Client: The target is a translation elongation factor EFTu-like domain-containing protein from the Patescibacteria group, possibly a single domain of it.

Target sequence: MVEKKETTPGEEIGKVIHYFGKAMVAVVRLTGNLAVGDTVKIMRDEEEREEKVESMQVDHQPVESGKAGDEVAIKVSSPTKEGAVVYKIA

Starting minibinder: SYEDLTMAERQAVVEKFIKANAKDLQKLLNAAVERFKKGETIPEAGDALVEGLAKFLKSKGMEPYLTLLAEQYILLFLKEVRKYKAANQ

Predicted complex (target, then binder):
Amino acid sequence: MVEKKETTPGEEIGKVIHYFGKAMVAVVRLTGNLAVGDTVKIMRDEEEREEKVESMQVDHQPVESGKAGDEVAIKVSSPTKEGAVVYKIA
Amino acid sequence: SYEDLTMAERQAVVEKFIKANAKDLQKLLNAAVERFKKGETIPEAGDALVEGLAKFLKSKGMEPYLTLLAEQYILLFLKEVRKYKAANQ
């Protein structure tokens, strides 16, 4: 069996459209499904980090999942650049 | 303490806090929207909103709830910005 090379860390599910450093909150425009408990990788340029989704808001309501077209707010552990690509890895 | 609660319990505390303080929280939201209308960028006005939320939570002894409250109010702020942009396009 030929060894599979990973060119991305997983399924692309969105992009960061805003970041608010005082709260360490990123707003992500979804292009796929995301749920509380998922782990994502956020990548821009040569920077990457993993974040576990511990809470999620859509339309100013706490939700357990979001879908393509939603804008979700999530906590991140370090500064996050607008335009960063978000991949679901678990 | 905050660390002893489940996420659902923490969210319930935040919802109760919002209901009890709706008027003051609306003032903070409105002030951030006014900053945007006066020419501040979305990050600048949104960070001012978050700073106001942090100070308000501190005055209530609720500092650990900042991220959950900010997630909700940032989305409310962005919704108001979009409404303003649509009305002025």

Consultant: All structures and binding effects here are model predictions, not experimental findings.

Client: What does E71N/L76F do to the starting binder?

Consultant: It is predicted to bind much more weakly. Both mutations sit in helix 3. The binder's Glu71 hydrogen-bonds to the target's Ser55 and Lys75 backbone, and the shorter Asn loses those bonds while staying against Val25, Gln57 and Ala73. Phe76 meets the target's His60 as Leu did. The lost bonds may matter, but the mutations aren't tested separately. The starting design remains our template, the best so far.

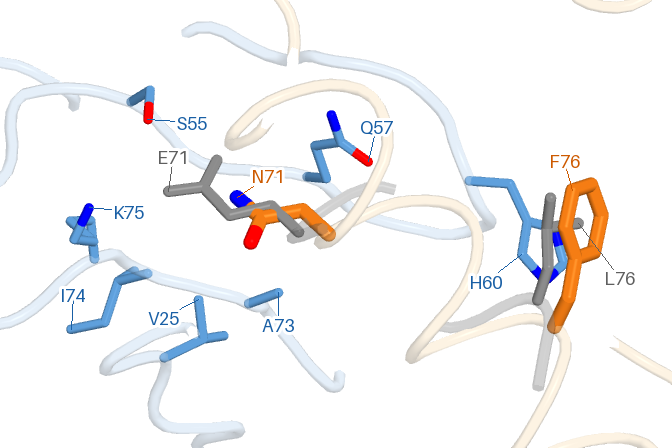
E71N/L76F near the target's Ser55, His60 and Lys75, with old side chains gray, new ones orange and target residues blue. Only one of the repeated predictions is pictured each time, with dashes for its possible hydrogen bonds; only those that persist from model to model count as bonds in the text.

Client: What about M7F/V50Q?

Consultant: This underperforms badly in silico. In helix 1, Phe7 keeps Met's contact with the target's Ser55 but loses Glu54. In helix 2, Gln50 adds hydrogen bonds to the backbone of the target's Lys22 and Ala23, while the binder's Ile74 slips off target Val25. The new bonds may not repay the disturbed packing.

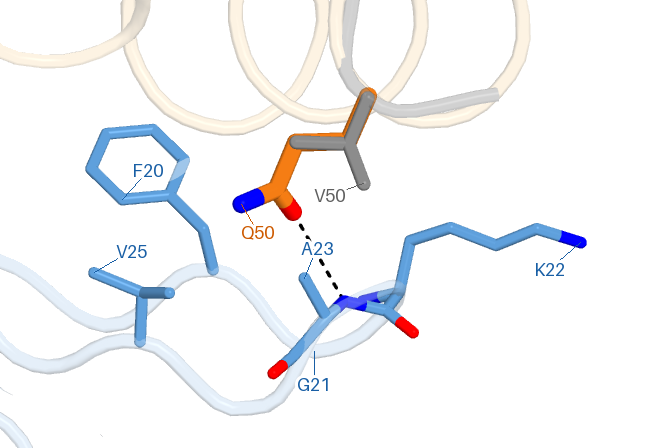
V50Q with the target's Phe20, Lys22 and Ala23.

Client: And E71V alone?

Consultant: By the model, it is less likely to bind. Val still touches the target's Val25, Gln57 and Ala73, but no longer reaches Ile74 or bonds to Ser55 and Lys75. A short, branched side chain seems to give up Glu's polar contacts without enough packing in return.

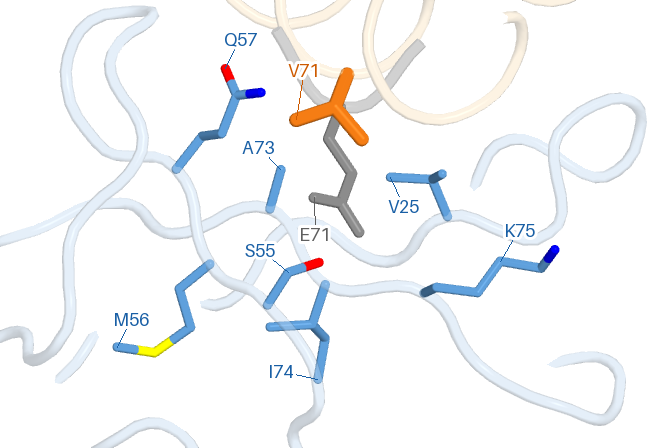
E71V with the target's Val25, Ser55, Ala73 and Ile74.

Client: How does E15D/G46Q/T67I/A70G fare?

Consultant: It is much less likely to bind, and the model cannot place it reliably. In the template, Glu15 has no stable target contact, Gly46 grazes the target's Phe20, Thr67 rests on its Lys75, and Ala70 brushes its Ala23. Gln46 might crowd the interface, or Gly70 loosen helix 3, but there are no new contacts to judge by.

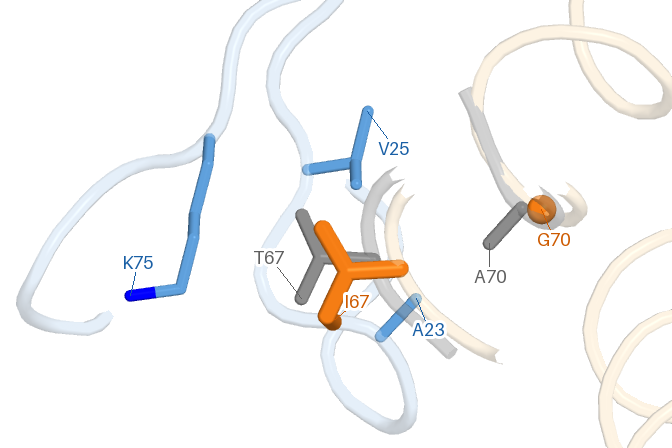
T67I/A70G with the target's Ala23, Val25 and Lys75.

Client: What happens with Q11Y/L75R?

Consultant: Predicted binding is far weaker. The binder's Leu75 lies on the target's Val27, Gln57, Val58 and Ala73, a largely nonpolar patch. Arg keeps Val58 but turns toward a salt bridge with target Asp59. Tyr11, in helix 1, retains target Pro62 and adds a hydrogen bond to Gln57. Vacating the patch is a plausible cost, though Tyr11 could contribute.

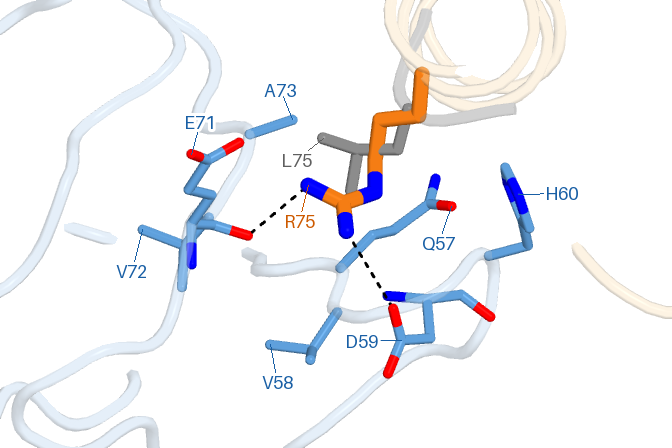
L75R with the target's Gln57, Val58, Asp59 and Ala73.

Client: What does V50A do?

Consultant: It is predicted to bind more tightly, and becomes the template. Ala touches the same target loop residues as Val, Lys22 and Ala23, so the contacts don't explain the gain. Ala generally suits a helix better than Val, which may help.

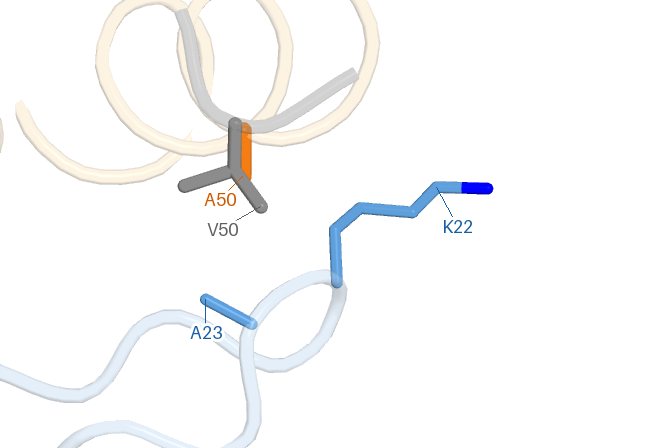
V50A with the target's Lys22 and Ala23.

Client: How about V13I/N30D/A50Y/E71L?

Consultant: It outperforms the template in silico and replaces it. Positions 13 and 30, in helix 1, make no lasting target contact before or after. Tyr50 stays on the target's Lys22 and Ala23. Leu71 gives up Glu's hydrogen bonds but covers the target's Val25, Gln57, Ala73 and Ile74, a mostly nonpolar surface that should suit it. The binder's Leu68 backbone also gains a bond to Gln57. This design alone can't apportion the credit.

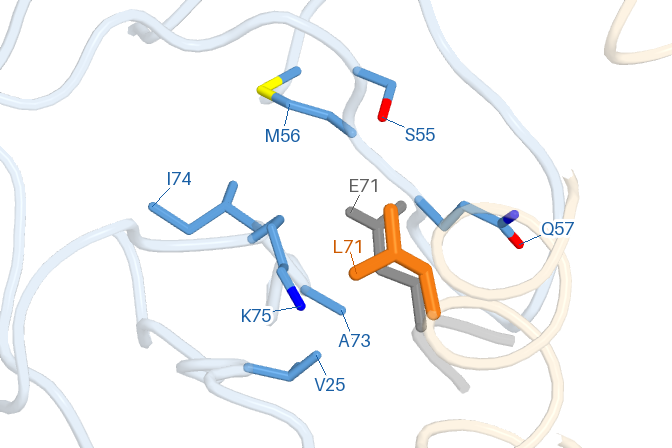
E71L with the target's Val25, Gln57, Ala73 and Ile74.

Client: What if L71E restores the glutamate?

Consultant: That is predicted to bind more weakly, so Leu71 stays. Glu regains its bonds to the target's Ser55 and Lys75 backbone, but of Leu's packing partners it keeps only Ala73. The bond from binder Leu68 to target Gln57 also goes. In this setting, nonpolar coverage appears to be worth more than those polar contacts.

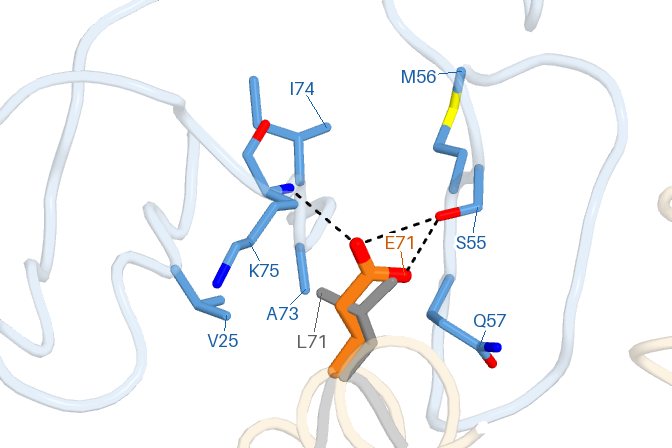
L71E with the target's Ser55, Ala73 and Lys75.

Client: What comes of P43Y/T67D/Q72S/K79M?

Consultant: It performs about the same in silico, and isn't kept. Where Pro43 only skims the target's Tyr19 and Phe20, Tyr lies against both and hydrogen-bonds to its His18 and Glu82. Asp67 forms a salt bridge with target Lys75. Ser72 trades contact with target His60 for a bond to Gln57, and position 79 still just grazes His60. Meanwhile the binder's Ile42 and Asp47 lose Phe20, so gains and losses may cancel.

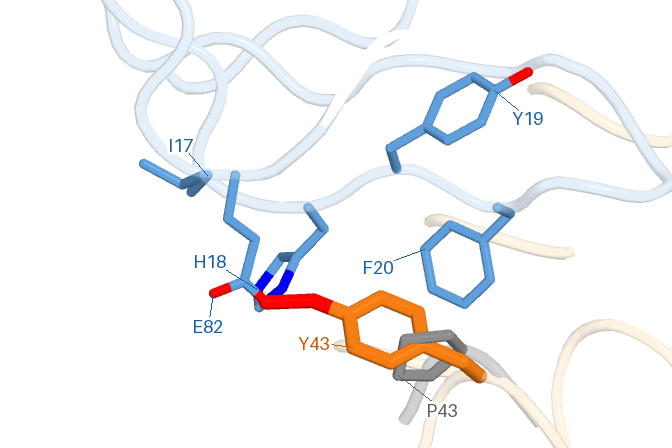
P43Y with the target's His18, Tyr19, Phe20 and Glu82.

Client: And L71E/Q72D?

Consultant: By the model, this is more likely to bind, and it becomes the template. Gln72 simply rests against the target's His60, whereas Asp hydrogen-bonds to it and touches Gln57. Glu71 covers less than Leu but bonds to the target's Ser55 and Gln57, and the binder's Ile18 and Tyr73 now meet His60. Since L71E alone underperforms, Q72D makes the difference, perhaps because its short carboxylate side chain holds the histidine in a useful position.

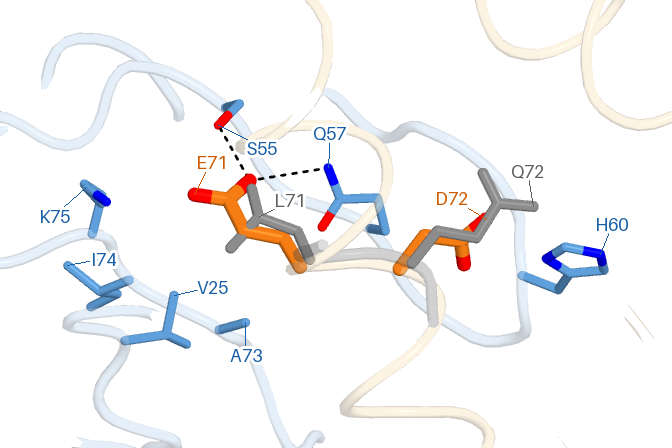
L71E/Q72D with the target's Ser55, Gln57 and His60.

Client: What is the effect of D47E/Y50L/E51K/R82K?

Consultant: The design underperforms in silico. The binder's Asp47 bonds to the backbone of the target's Gly21, Lys22 and Ala23. Both Glu47 and Leu50 lack their predecessors' contact with Ala23. Lys51 replaces Glu's salt bridge to target Lys22 with a positive charge, while Lys82 keeps Arg's salt bridge to the target's Glu71. A poorer match to the Lys22 loop is a reasonable guess.

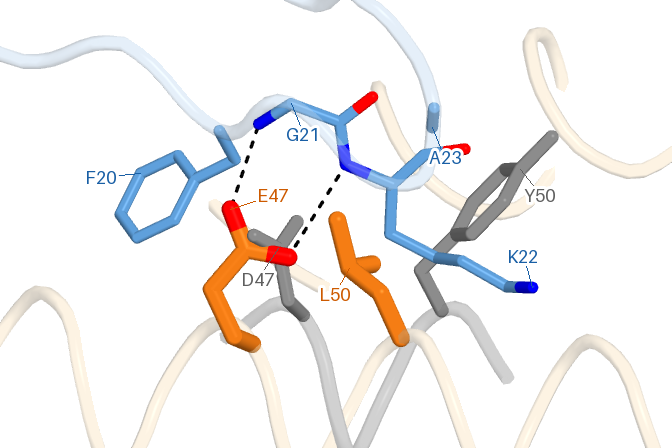
D47E/Y50L with the target's Phe20, Gly21, Lys22 and Ala23.

Client: How does D72T/Y73S compare?

Consultant: It is predicted to bind much more weakly. Thr72 still touches the target's His60, but its hydrogen bond goes to Gln57 instead. The small Ser73 loses Tyr's contact with His60, and the binder's Ile18 leaves it too. Together these suggest that enclosing the histidine matters.

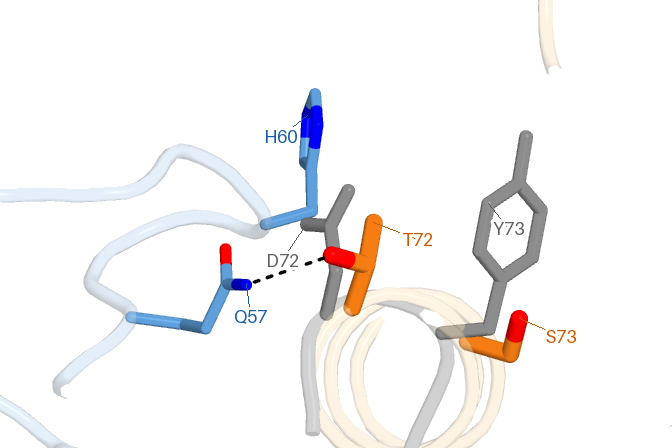
D72T/Y73S with the target's Gln57 and His60.

Client: What about D47S by itself?

Consultant: Predicted binding is essentially unchanged, and the template stands. Ser hydrogen-bonds to the target's Lys22 but lacks Asp's contact with Phe20 and its bonds along the loop backbone. Those interactions look important yet seem dispensable, perhaps because they only offset the cost of taking a carboxylate out of water.

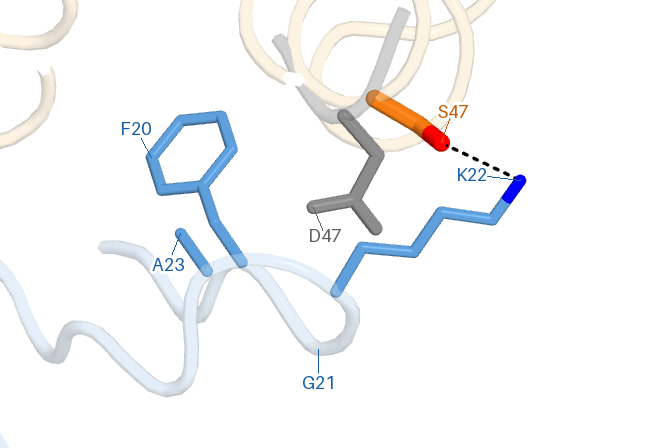
D47S with the target's Phe20, Gly21, Lys22 and Ala23.

Client: What does I42V/L75R give?

Consultant: A design that is far less likely to bind, by the model. Val42, in helix 2, keeps Ile's contacts with the target's His18 and Phe20. Arg75 again pairs with target Asp59, abandoning Val27, Gln57, Val72 and Ala73. Both designs with Arg75 fall sharply, which suggests that the salt bridge cannot replace Leu's nonpolar packing.

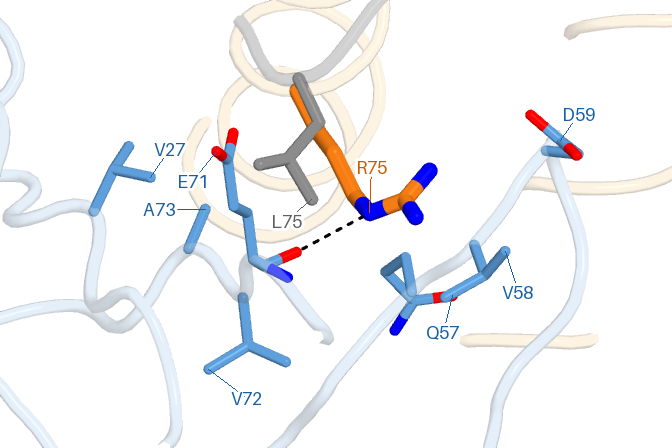
L75R with the target's Val27, Asp59, Val72 and Ala73.

Client: How does Y50V/E71K do?

Consultant: It underperforms by a wide margin in silico. Val50 meets the target's Lys22 and Ala23 as Tyr does. Lys71 touches more of the target than Glu, including Val25, Ile74 and Lys75, and still bonds to Ser55. Its positive charge beside target Lys75 may be costly. Val50 could share the blame, given its earlier showing against Ala.

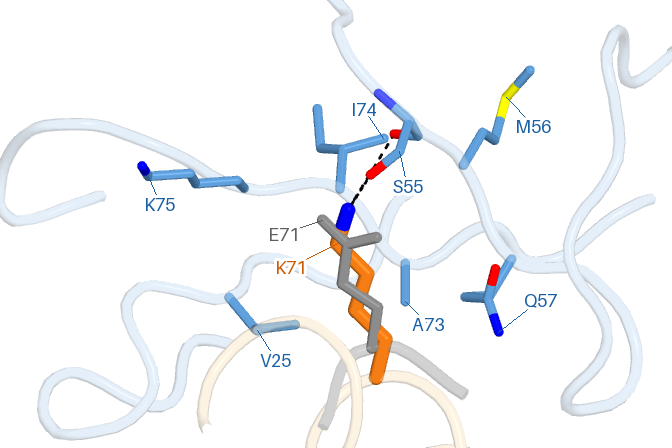
E71K with the target's Val25, Ser55, Ile74 and Lys75.

Client: And E51D/I74W/L78A/R82G?

Consultant: This is much less likely to bind, with no trustworthy modelled arrangement. In the template, the binder's Ile74 sits on the target's Phe20 and Val25, and Leu78 on its His18, Phe20 and Val27. Trp may overfill that space and Ala underfill it. Gly82 cannot keep the salt bridge to target Glu71, and Asp51 shortens the partner of target Lys22. Any of these could contribute.

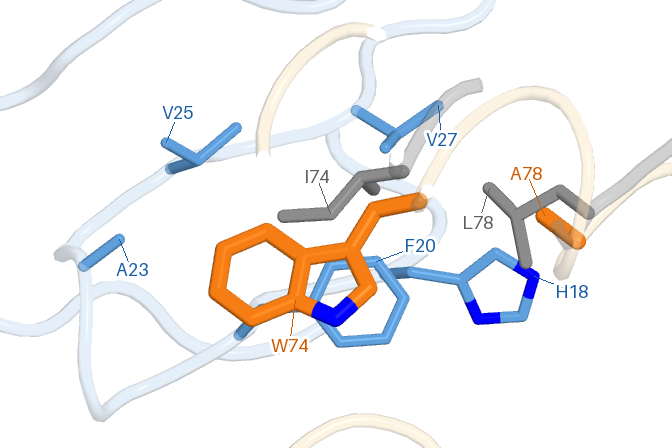
I74W/L78A with the target's His18, Phe20, Val25 and Val27.

Client: What happens with M7A/Q11D?

Consultant: The model finds it about as likely to bind, so the template is unchanged. Ala7 loses Met's contact with the target's Glu54, and Asp11 touches its Pro62 as Gln does. This end of helix 1 seems to contribute little.

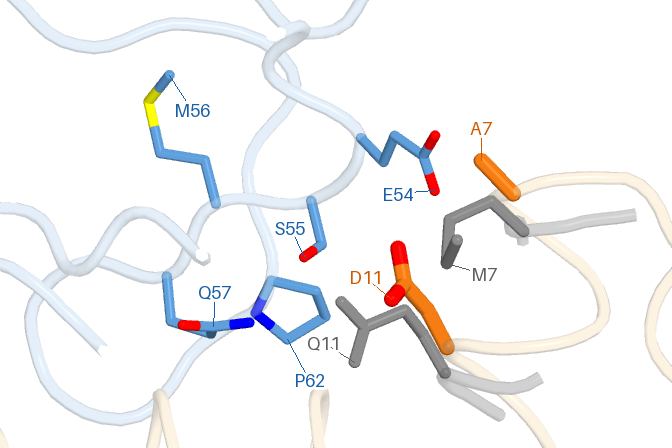
M7A/Q11D with the target's Glu54 and Pro62.

Client: What about Y50F/E71N/D72E/L75Y?

Consultant: It is predicted to bind far more weakly. Phe50 preserves Tyr's contacts, but Asn71 loses the bonds to the target's Ser55 and Gln57, and the longer Glu72 loses His60. Tyr75 leaves the target's Val27 and Ala73 for Asp59 and His60. Both the nonpolar and polar contacts of helix 3 are disrupted, so no single mutation can be blamed.

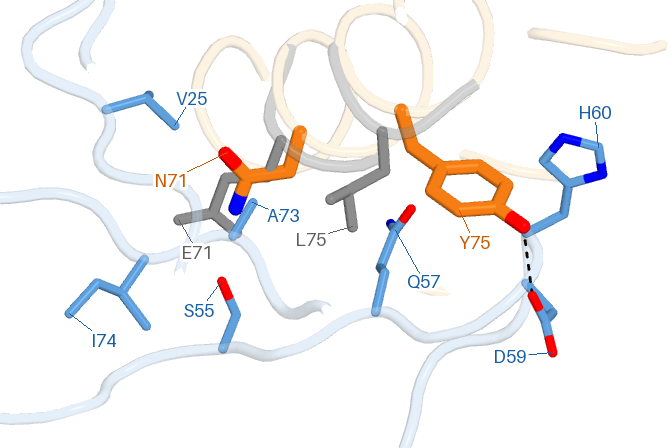
E71N/L75Y with the target's Ser55, Gln57, Asp59 and His60.

Client: And Y50F/E51K/L76M/L78Y?

Consultant: It underperforms the template in silico. Phe50 and Met76 keep their target partners. Tyr78 retains the target's His18 and Val27 and hydrogen-bonds to Arg29, but loses Phe20. Lys51 puts a positive charge beside target Lys22, where Glu makes a salt bridge. Repulsion would fit both designs carrying E51K, though neither isolates it.

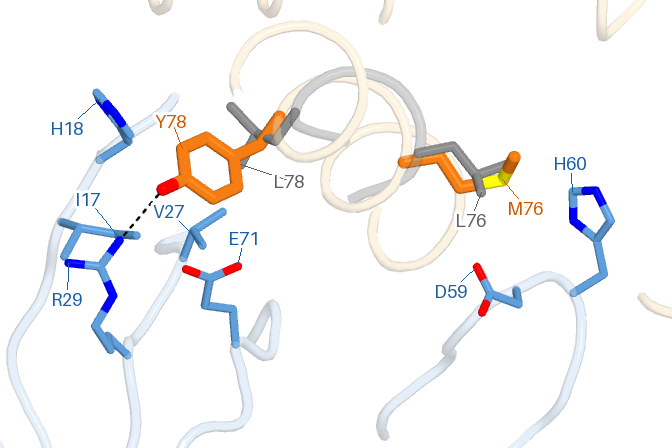
L76M/L78Y with the target's His18, Val27, Arg29 and His60.

Client: Which design is best overall?

Consultant: The template reached with L71E/Q72D. It is predicted to bind much more tightly than the starting design, and the model is confident in its interface. Its net mutations are V13I/N30D/V50Y/Q72D, with position 71 back at Glu.

Final sequence: SYEDLTMAERQAIVEKFIKANAKDLQKLLDAAVERFKKGETIPEAGDALYEGLAKFLKSKGMEPYLTLLAEDYILLFLKEVRKYKAANQ

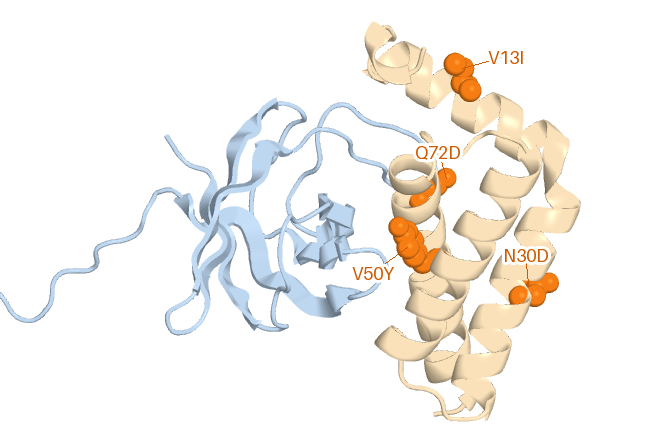
The final complex, with the target pale blue, the binder pale orange and side chains that differ from the start as orange spheres.

Client: So what does this target want from a binder?

Consultant: The predictions favor a helix 3 that lays medium-sized aliphatic side chains, Ile74, Leu75 and Leu78, over the target's Phe20, Val25, Val27 and Ala73. Designs with Arg or Tyr at 75, Trp at 74, or Ala or Tyr at 78 all underperform, though always alongside other mutations.

Beside that patch, they favor Asp72 bonding to the target's His60, with the binder's Ile18, Tyr73 and Leu76 around it. Position 71 depends on context: Leu beats Glu next to Gln72, but the best design pairs Glu71 with Asp72 and bonds to the target's Ser55 and Gln57. Designs with Val, Asn or Lys at 71 fare worse.

On helix 2, the favored design has Tyr50 against the target's Lys22 and Ala23, and acidic Glu51 paired with Lys22. Position 47 accepts Asp or Ser, and positions 7 and 11 tolerate smaller residues. The predictions argue against placing positive charge near the target's Lys22 or Lys75, and against giving up the central nonpolar packing for a new salt bridge or hydrogen bond.